Target: KaiB domain-containing protein from Bacteria

Target sequence: MDCSAIYKFRLYVAGDAPNSMQALENLQTLCDAHLAQHYEIEVVDVFREQMRALEDGVFMTPTLLKLEPPAVRRIVGSLKQTEDVLLALGLPPR

Starting minibinder sequence: MEADKKVQEEFIKMAKKNGEEVNEIDGPEWYFAVMKNLLKEGKVSPEELEKLINKRFPKPEKEGKEIVKLVLKAVQ

A model of the two together, with the target as the first chain:
């Protein structure tokens, strides 16, 4: 079965904390602008899944994991700097 | 809390040493409070936490023990 490249993200957030909420908004905007509909975002609340976050190496929120396509990438912070985020994820800046 | 902020600053420093940019994170009253609670309840041991930190931040090696000391101090 041939699957087009679909980006899979996991965003660890701390409830309704301000920078966590900003990161979710920024991630959604970035994905809509650069990935069209070829992405999936899982939002994980560290208050609800405490051990999962710790075992995934999350010590600060918000933290974004790009899980697919390989290689796995990690970005800590509100994702406000769009061009830096695109570069870190391996995406073209335009 | 000053101790809580110190621990958070160490995590930021470790991320930067491992080549990561860290921007605008939530304050220590959010996720760091979760870590303190896990230690208080025994759901994670200081040894387990040290191993997780060392795995996450391999550079410089073996800094997890020092960070855990700061976390434990902040729990008290």
């Amino acid at each position: 079965m041939d699957c087009s490249a679909i980006y899979k993200f996991r965003l660890y957030v701390a409830g309704d904390a301000p920078n966590s909420m900003q990161a979710l908004e920024n991630l959604q905007t970035l994905c809509d602008a650069h990935l069209a509909q070829h992405y999936e975002i899982e939002v994980v609340d560290v208050f609800r899944e405490q051990m999962r976050a710790l075992e995934d190496g999350v010590f600060m929120t918000p933290t974004l994991l790009k899980l697919e396509p390989p290689a796995v990438r990690r970005i800590v912070g509100s994702l406000k700097q769009t061009e830096d985020v695109l570069l870190a994820l391996g995406l073209p800046p335009r | 809390m000053e101790a809580d902020k110190k621990v958070q600053e160490e995590f930021i420093k470790m991320a930067k040493k491992n080549g990561e940019e860290v921007n605008e994170i939530d304050g220590p009253e959010w996720y760091f409070a979760v870590m303190k609670n896990l230690l208080k309840e025994g759901k994670v041991s200081p040894e387990e936490l040290e191993k997780l930190i060392n795995k996450r931040f391999p550079k410089p090696e073996k800094e997890g023990k020092e960070i855990v000391k700061l976390v434990l101090k902040a729990v008290q």

All structures and binding effects here were predicted by a model, and experiments might show otherwise.

## Variant 1

The binder edits p.Glu21Ile + p.Tyr31Gln left predicted binding about unchanged. Binder Tyr31, in helix 2, had rested against target Val46 and the Val58–Thr61 loop, whereas Gln31 only hydrogen-bonded to the target's Phe59 backbone. Binder Trp30 picked up target Val46, Val58 and Phe59, perhaps compensating for the missing ring. Loop position 21 only grazed target Val76 with either side chain. The starting design remained the parent.

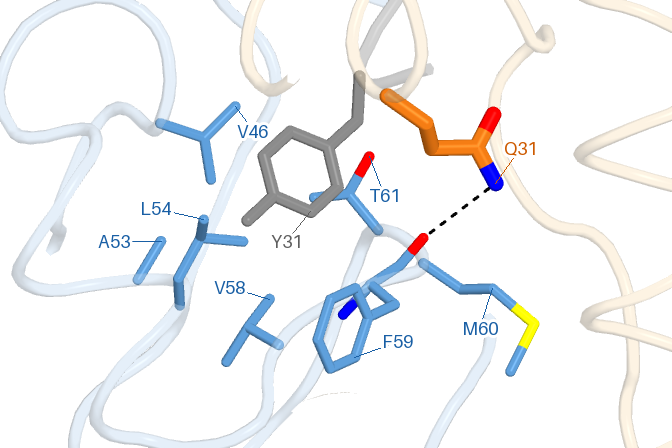
p.Tyr31Gln near target Val46 and Val58–Thr61, with the old side chain gray, the new one orange and target residues blue. The close-ups each come from a single predicted structure, whose polar contacts are dashed; some don't hold up in repeat predictions, and the text doesn't count them.

## Variant 2

With p.Glu24Asp, the binder was predicted to bind about as tightly as the parent. The shorter loop residue kept the salt bridge to target Lys80 and traded backbone pairing with target Ser78 for another hydrogen bond to that residue, apparently an even exchange. The edit was not kept.

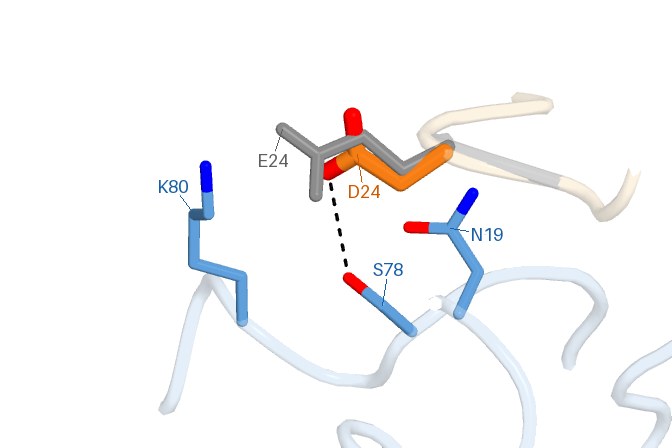
p.Glu24Asp beside target Asn19, Ser78 and Lys80.

## Variant 3

The pair p.Ile12Trp + p.Glu24Leu was predicted to bind more weakly and was dropped. Binder Leu24 preserved backbone pairing with target Ser78 but, being uncharged, could not form the salt bridge to target Lys80. In binder helix 1, Trp12 found no lasting partner, and Phe11 lost target Phe59. The missing charge may have mattered, though the edits were not separated.

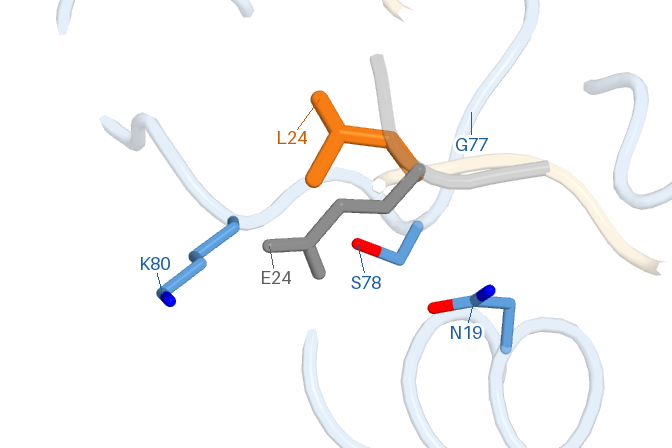
p.Glu24Leu with target Gly77, Ser78 and Lys80.

## Variant 4

Introducing p.Ala15Ile + p.Leu49Pro weakened predicted binding, so the parent stayed. Binder Ile15, in helix 1, reached target Met60 better than alanine had, but Pro49 gave up leucine's contact with target Leu54. Binder Tyr31 also lost its hydrogen bond to target Val58. Proline lacks a backbone amide hydrogen and may have unsettled helix 3.

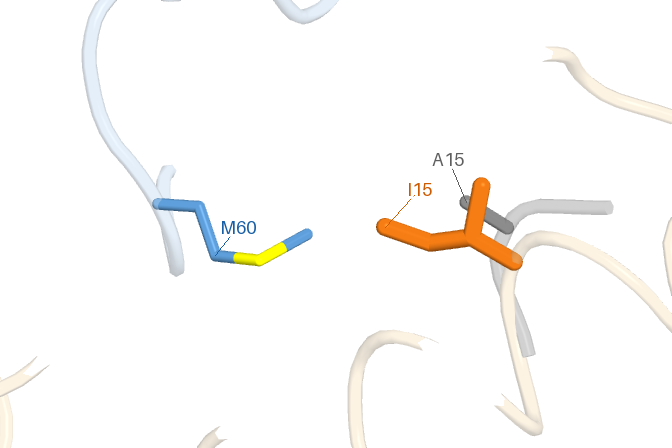
p.Ala15Ile next to target Met60.

## Variant 5

The edit p.Arg56Asn made no real difference to predicted binding and was not retained. In helix 3, binder Arg56 had hydrogen-bonded to the target's Gly57 backbone while sitting near the positive target Arg74. Asparagine still lay against target Gly57 and Phe59, and relief of charge repulsion may have balanced the lost bond.

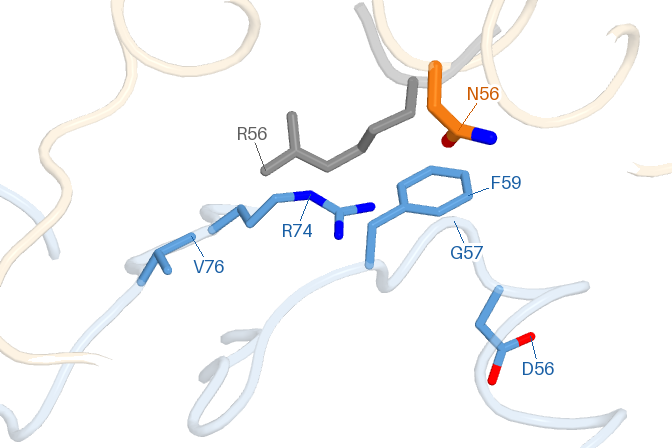
p.Arg56Asn among target Gly57, Phe59 and Arg74.

## Variant 6

Together, p.Asn23Ala + p.Glu24Asp gave predicted binding similar to that of the parent, which stayed in place. Binder position 23 lost backbone pairing with target Val76 and Ser78. Binder Asp24 hydrogen-bonded to target Ser78 without bridging to Lys80, suggesting that this pairing and salt bridge were dispensable here.

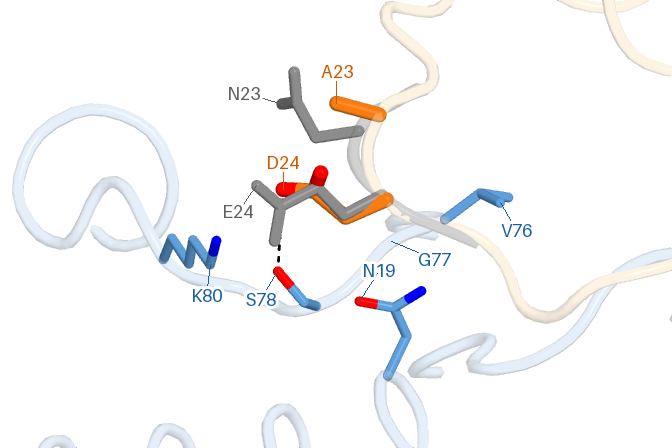
p.Asn23Ala + p.Glu24Asp alongside target Val76, Ser78 and Lys80.

## Variant 7

A binder carrying p.Ala15Trp + p.Val34Thr + p.Ile53Leu was predicted to bind more weakly and was set aside. In helix 2, the more polar Thr34 kept target Gln50 but lost target Phe47. Binder Trp15 reached target Met60 and Val76, while binder Val22 lost the latter. Position 53 in helix 3 still met target Phe59. Poorer nonpolar packing at position 34 was one possible cause.

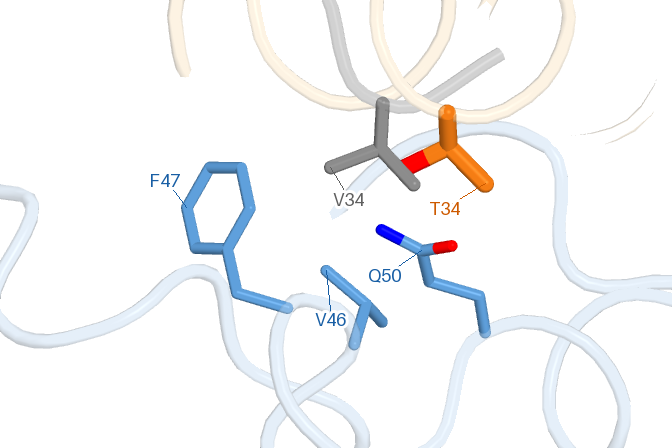
p.Val34Thr facing target Val46, Phe47 and Gln50.

## Variant 8

The p.Val34Leu variant was predicted to bind more tightly. The longer side chain kept target Phe47 and Gln50 and extended to target Val46. Fuller coverage of this largely nonpolar patch probably outweighed the contacts that binder Leu38, Val44 and Leu49 lost with target Met51 or Leu54. This variant became the parent.

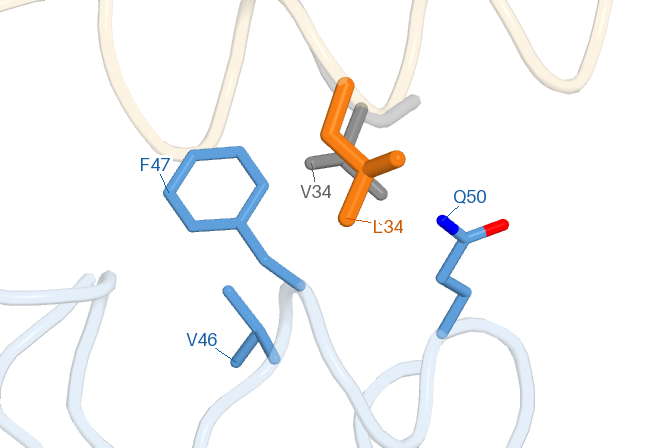
p.Val34Leu with target Val46, Phe47 and Gln50.

## Variant 9

For p.Val22Tyr + p.Trp30Phe + p.Leu52Lys, the prediction was weaker binding, and none was kept. In binder helix 2, the smaller Phe30 ring no longer reached target Asp16 or Pro18, and in helix 3, Lys52 lost target Phe59. Binder Tyr22 added target Met60, but neighboring Asn23 lost its backbone pairing. Any of these losses could have contributed.

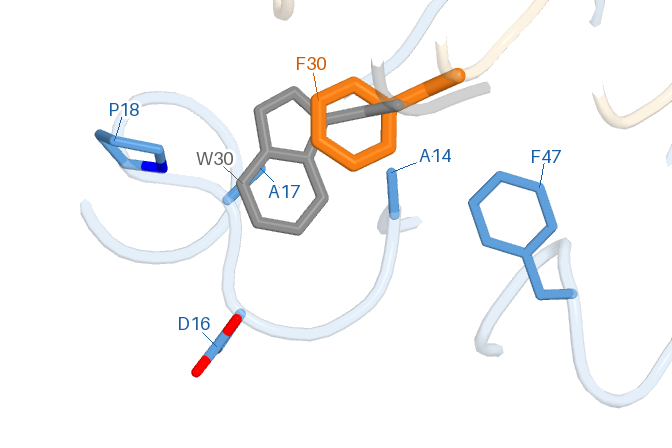
p.Trp30Phe near target Ala14, Asp16, Ala17, Pro18 and Phe47.

## Variant 10

Repeated on the Leu34 parent, p.Glu24Asp was predicted to bind more weakly and was discarded. Binder Asp24 gained a salt bridge to target Lys80 but lost backbone pairing with target Ser78, while binder Val22 and Asn23 let go of target Val76. The same edit had been neutral earlier, so its effect seemed to depend on how the surrounding loop sat.

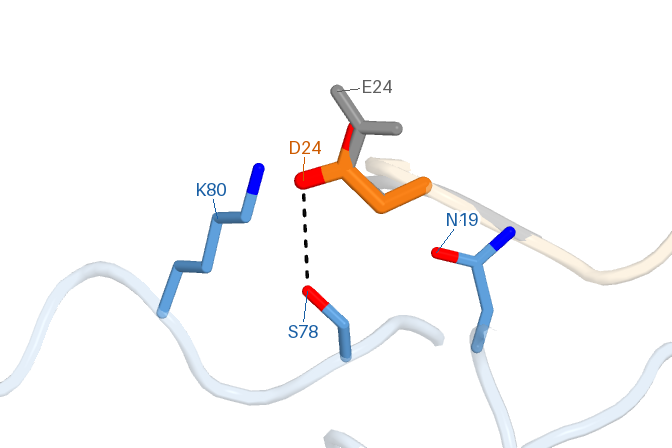
p.Glu24Asp near target Asn19, Ser78 and Lys80.

## Variant 11

With p.Asn23Lys + p.Leu52His, modelled binding weakened, leaving the parent unchanged. Binder Lys23 formed a salt bridge with target Asp84 but lost backbone pairing with target Val76. Binder His52 kept target Leu54 and lost Phe59. Lysine at position 52 had done likewise, hinting that a nonpolar residue suited it better, though neither edit was tested alone.

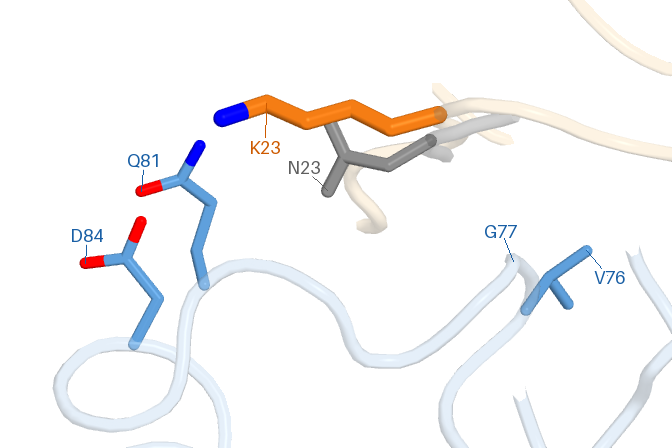
p.Asn23Lys with target Val76, Gly77, Gln81 and Asp84.

## Variant 12

The single edit p.Glu21Ser gave a binder predicted to bind more weakly, and it was not adopted. Serine removed a negative charge near target Asp84, which would ordinarily help. Elsewhere, binder Leu38 gained target Leu54 and binder Val44 lost target Met51. These contacts offered no clear explanation.

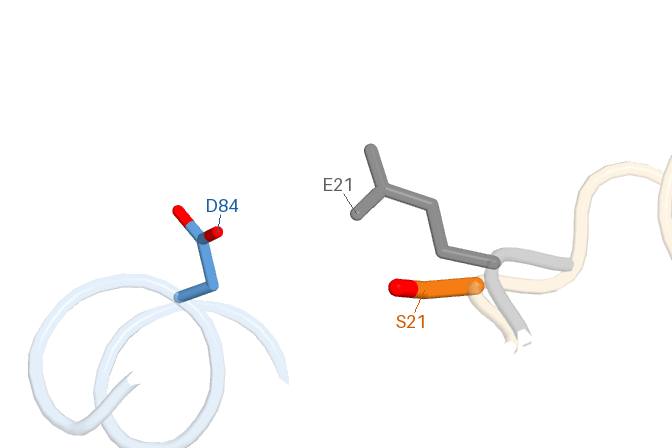
p.Glu21Ser beside target Asp84.

## Variant 13

The combination p.Asn23Lys + p.Tyr31Ile + p.Leu34Val was predicted to bind more tightly. Yet each edited position lost contacts: binder Ile31 kept only target Phe59, binder Val34 kept only target Gln50, and binder Lys23 merely skimmed the surface. Meanwhile, binder Glu24 gained a hydrogen bond to target Ser78 and a salt bridge to Lys80, and binder Val22 moved from target Val76 to Met60. A better-seated loop may have been responsible, but no single edit could be credited. All three entered the parent, undoing the earlier Leu34.

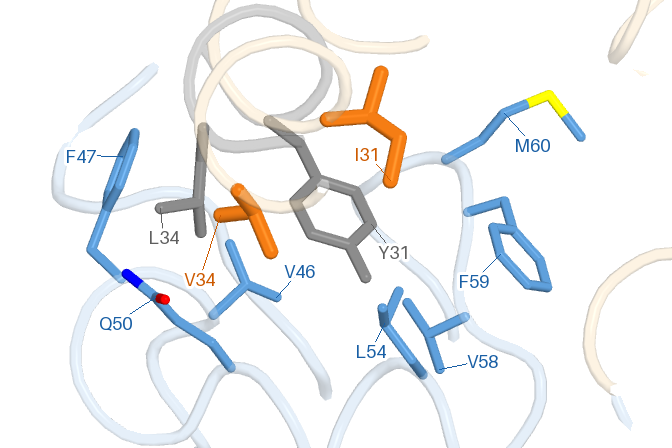
p.Tyr31Ile + p.Leu34Val among target Val46, Phe47, Gln50 and Phe59.

## Variant 14

Predicted binding fell with p.Ile25Pro + p.Arg56Glu, so both were dropped. Binder Glu56 turned the repulsion with target Arg74 into a salt bridge but lost the hydrogen bond to target Gly57. In the binder loop, Pro25 lost target Met60, and Glu24 lost backbone pairing with target Ser78. Proline's constraint on the loop may have cost more than the new charge pair supplied.

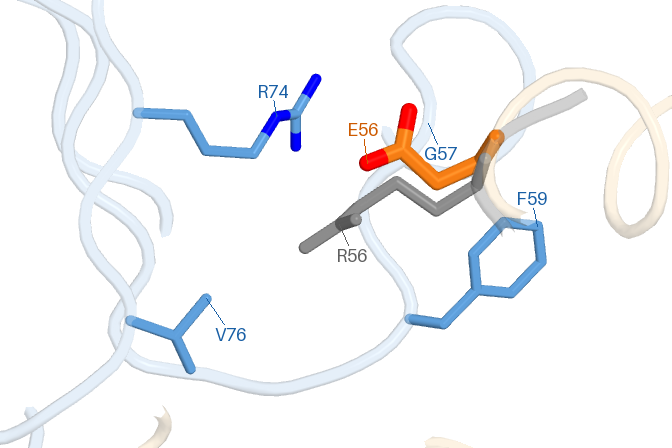
p.Arg56Glu facing target Gly57, Phe59 and Arg74.

## Variant 15

After p.Glu10Leu + p.Asn37His, the binder was predicted to bind more tightly and became the parent. Position 10, in helix 1, had no persistent target contact before or after. In helix 2, His37 only brushed target Gln50, to which asparagine had hydrogen-bonded. The contacts did not account for the gain, and an effect on the binder's own fold remained a conjecture.

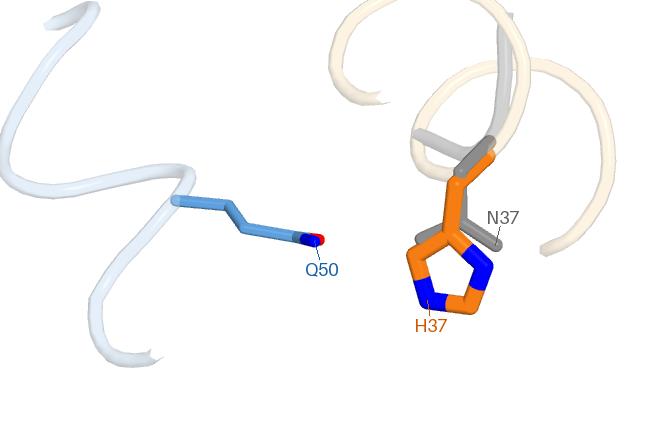
p.Asn37His next to target Gln50.

## Variant 16

Adding p.Glu24Asp + p.Ala33Met + p.Leu70Ile left predicted binding roughly level, and the parent was retained. Binder Asp24 exchanged hydrogen bonding with target Ser78 for a salt bridge to Lys80. Binder Met33 reached from helix 2 to target Phe47, while Ile70 in helix 4 stayed off the interface. Gains and losses may have cancelled.

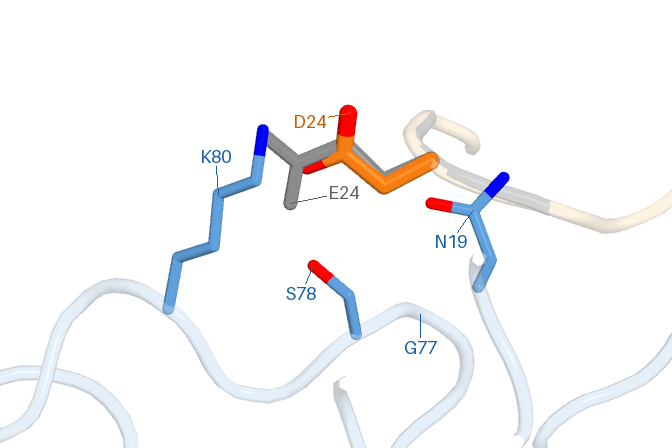
p.Glu24Asp with target Asn19, Gly77, Ser78 and Lys80.

## Variant 17

The p.Glu24Leu + p.Trp30Phe + p.Arg56Val variant was predicted to bind far more weakly and was rejected. It could not be placed reliably on the target, so its contacts were unknown. In the parent, Trp30 had spanned target Ala14, Val46, Phe47 and Val58–Thr61, while binder Glu24, Trp30 and Arg56 had hydrogen-bonded to target Ser78, Thr61 and Gly57, respectively. Removing their polar groups and shrinking the ring together probably took away too much support.

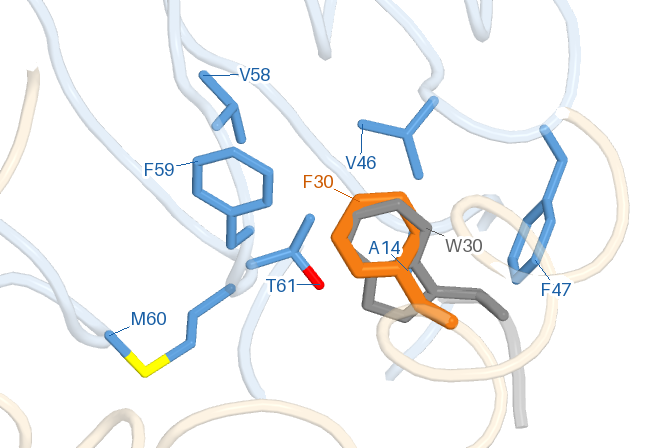
p.Trp30Phe amid target Ala14, Val46, Phe47 and Val58–Thr61.

## Variant 18

Combining p.Glu24Ile + p.Val34Leu greatly weakened predicted binding, and neither was kept. Binder Ile24 lay against target Val76, having left Ser78 and Lys80, and binder Leu34 touched only target Gln50. Leu34 had helped alone, which cast suspicion on Ile24. However, that gain had come with Tyr31 in the binder, and leucine might have fitted this parent less well.

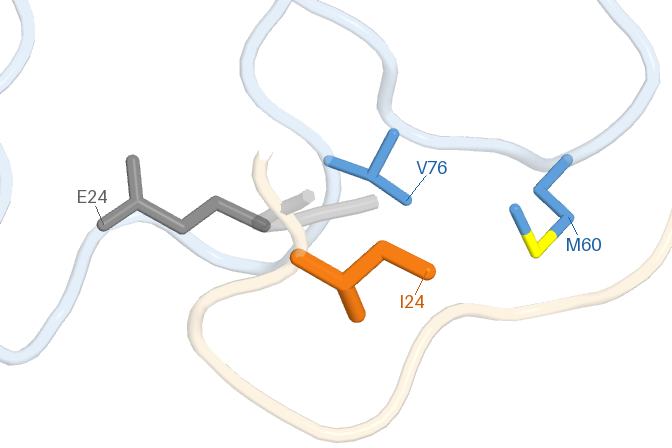
p.Glu24Ile near target Met60 and Val76, with the parent superimposed on the new pose.

## Variant 19

With p.Asp26Pro, the binder was predicted to bind far more weakly, and the parent stood. In the binder loop, Asp26 had hydrogen-bonded to the backbones of target Asn19, Ser20 and Thr61 and to the Ser20 and Thr61 side chains. Proline, with neither a carboxylate nor an amide hydrogen, made no lasting contact. Binder Glu24 also lost backbone pairing with target Ser78. As the only edit, it pointed to Asp26 as an anchor.

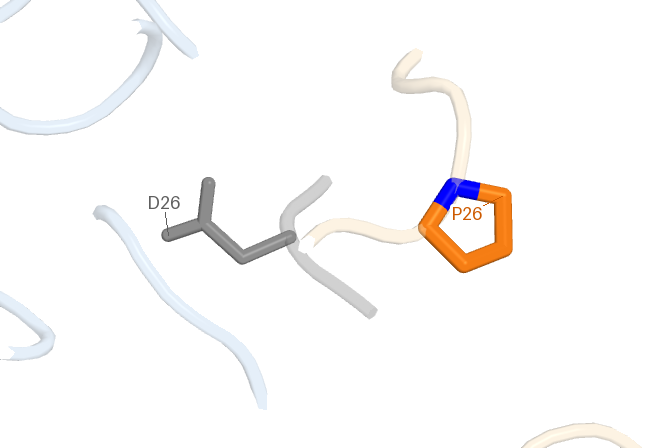
p.Asp26Pro, with the parent superimposed on the new pose and no target residue near enough to draw.

## Final design

The best design was variant 15, which differed from the start by p.Glu10Leu + p.Asn23Lys + p.Tyr31Ile + p.Asn37His. It was predicted to bind far more tightly than the starting binder, and its interface was modelled with confidence.

Final sequence: MEADKKVQELFIKMAKKNGEEVKEIDGPEWIFAVMKHLLKEGKVSPEELEKLINKRFPKPEKEGKEIVKLVLKAVQ

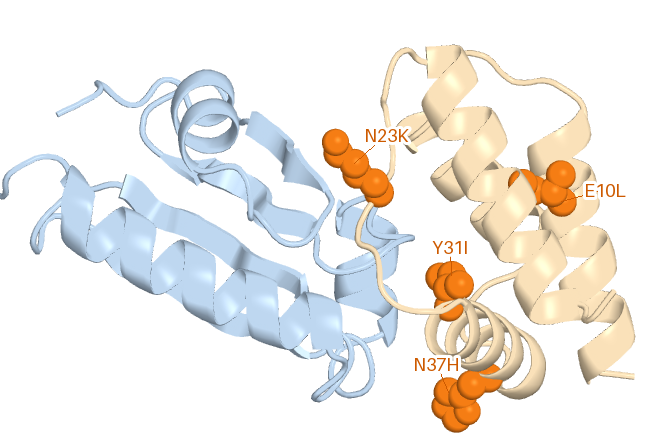
The final complex, with the target pale blue, the binder pale orange and side chains that differ from the start as orange spheres.

The predictions favored a polar binder loop beside a nonpolar helical face. In the loop, the clearest preference was for Asp26, whose small carboxylate suited the hydrogen-bond donors of target Asn19, Ser20 and Thr61. Binder position 24 favored an acidic residue near target Ser78 and Lys80, with glutamate more dependable than aspartate. Nonpolar binder Val22 and Ile25 covered target Met60.

On the helices, the favored arrangement put a large aromatic, binder Trp30, between target Phe47 and the Val58–Thr61 loop. Hydrophobic binder Phe11, Ile31 and Ile53 surrounded target Phe59, while binder Val34, Leu38 and Leu52 lined the target surface from Phe47 to Leu54. Binder position 31 did not need a ring, position 56 tolerated asparagine, and the best size at position 34 appeared to depend on its neighbors.

The predictions argued most directly against proline at binder position 26. Proline at 25 or 49, hydrophobic residues at 24, phenylalanine at 30 and polar residues at 52 also appeared only in variants predicted to bind more weakly, though always alongside other edits. New salt bridges alone were no guarantee of tighter predicted binding.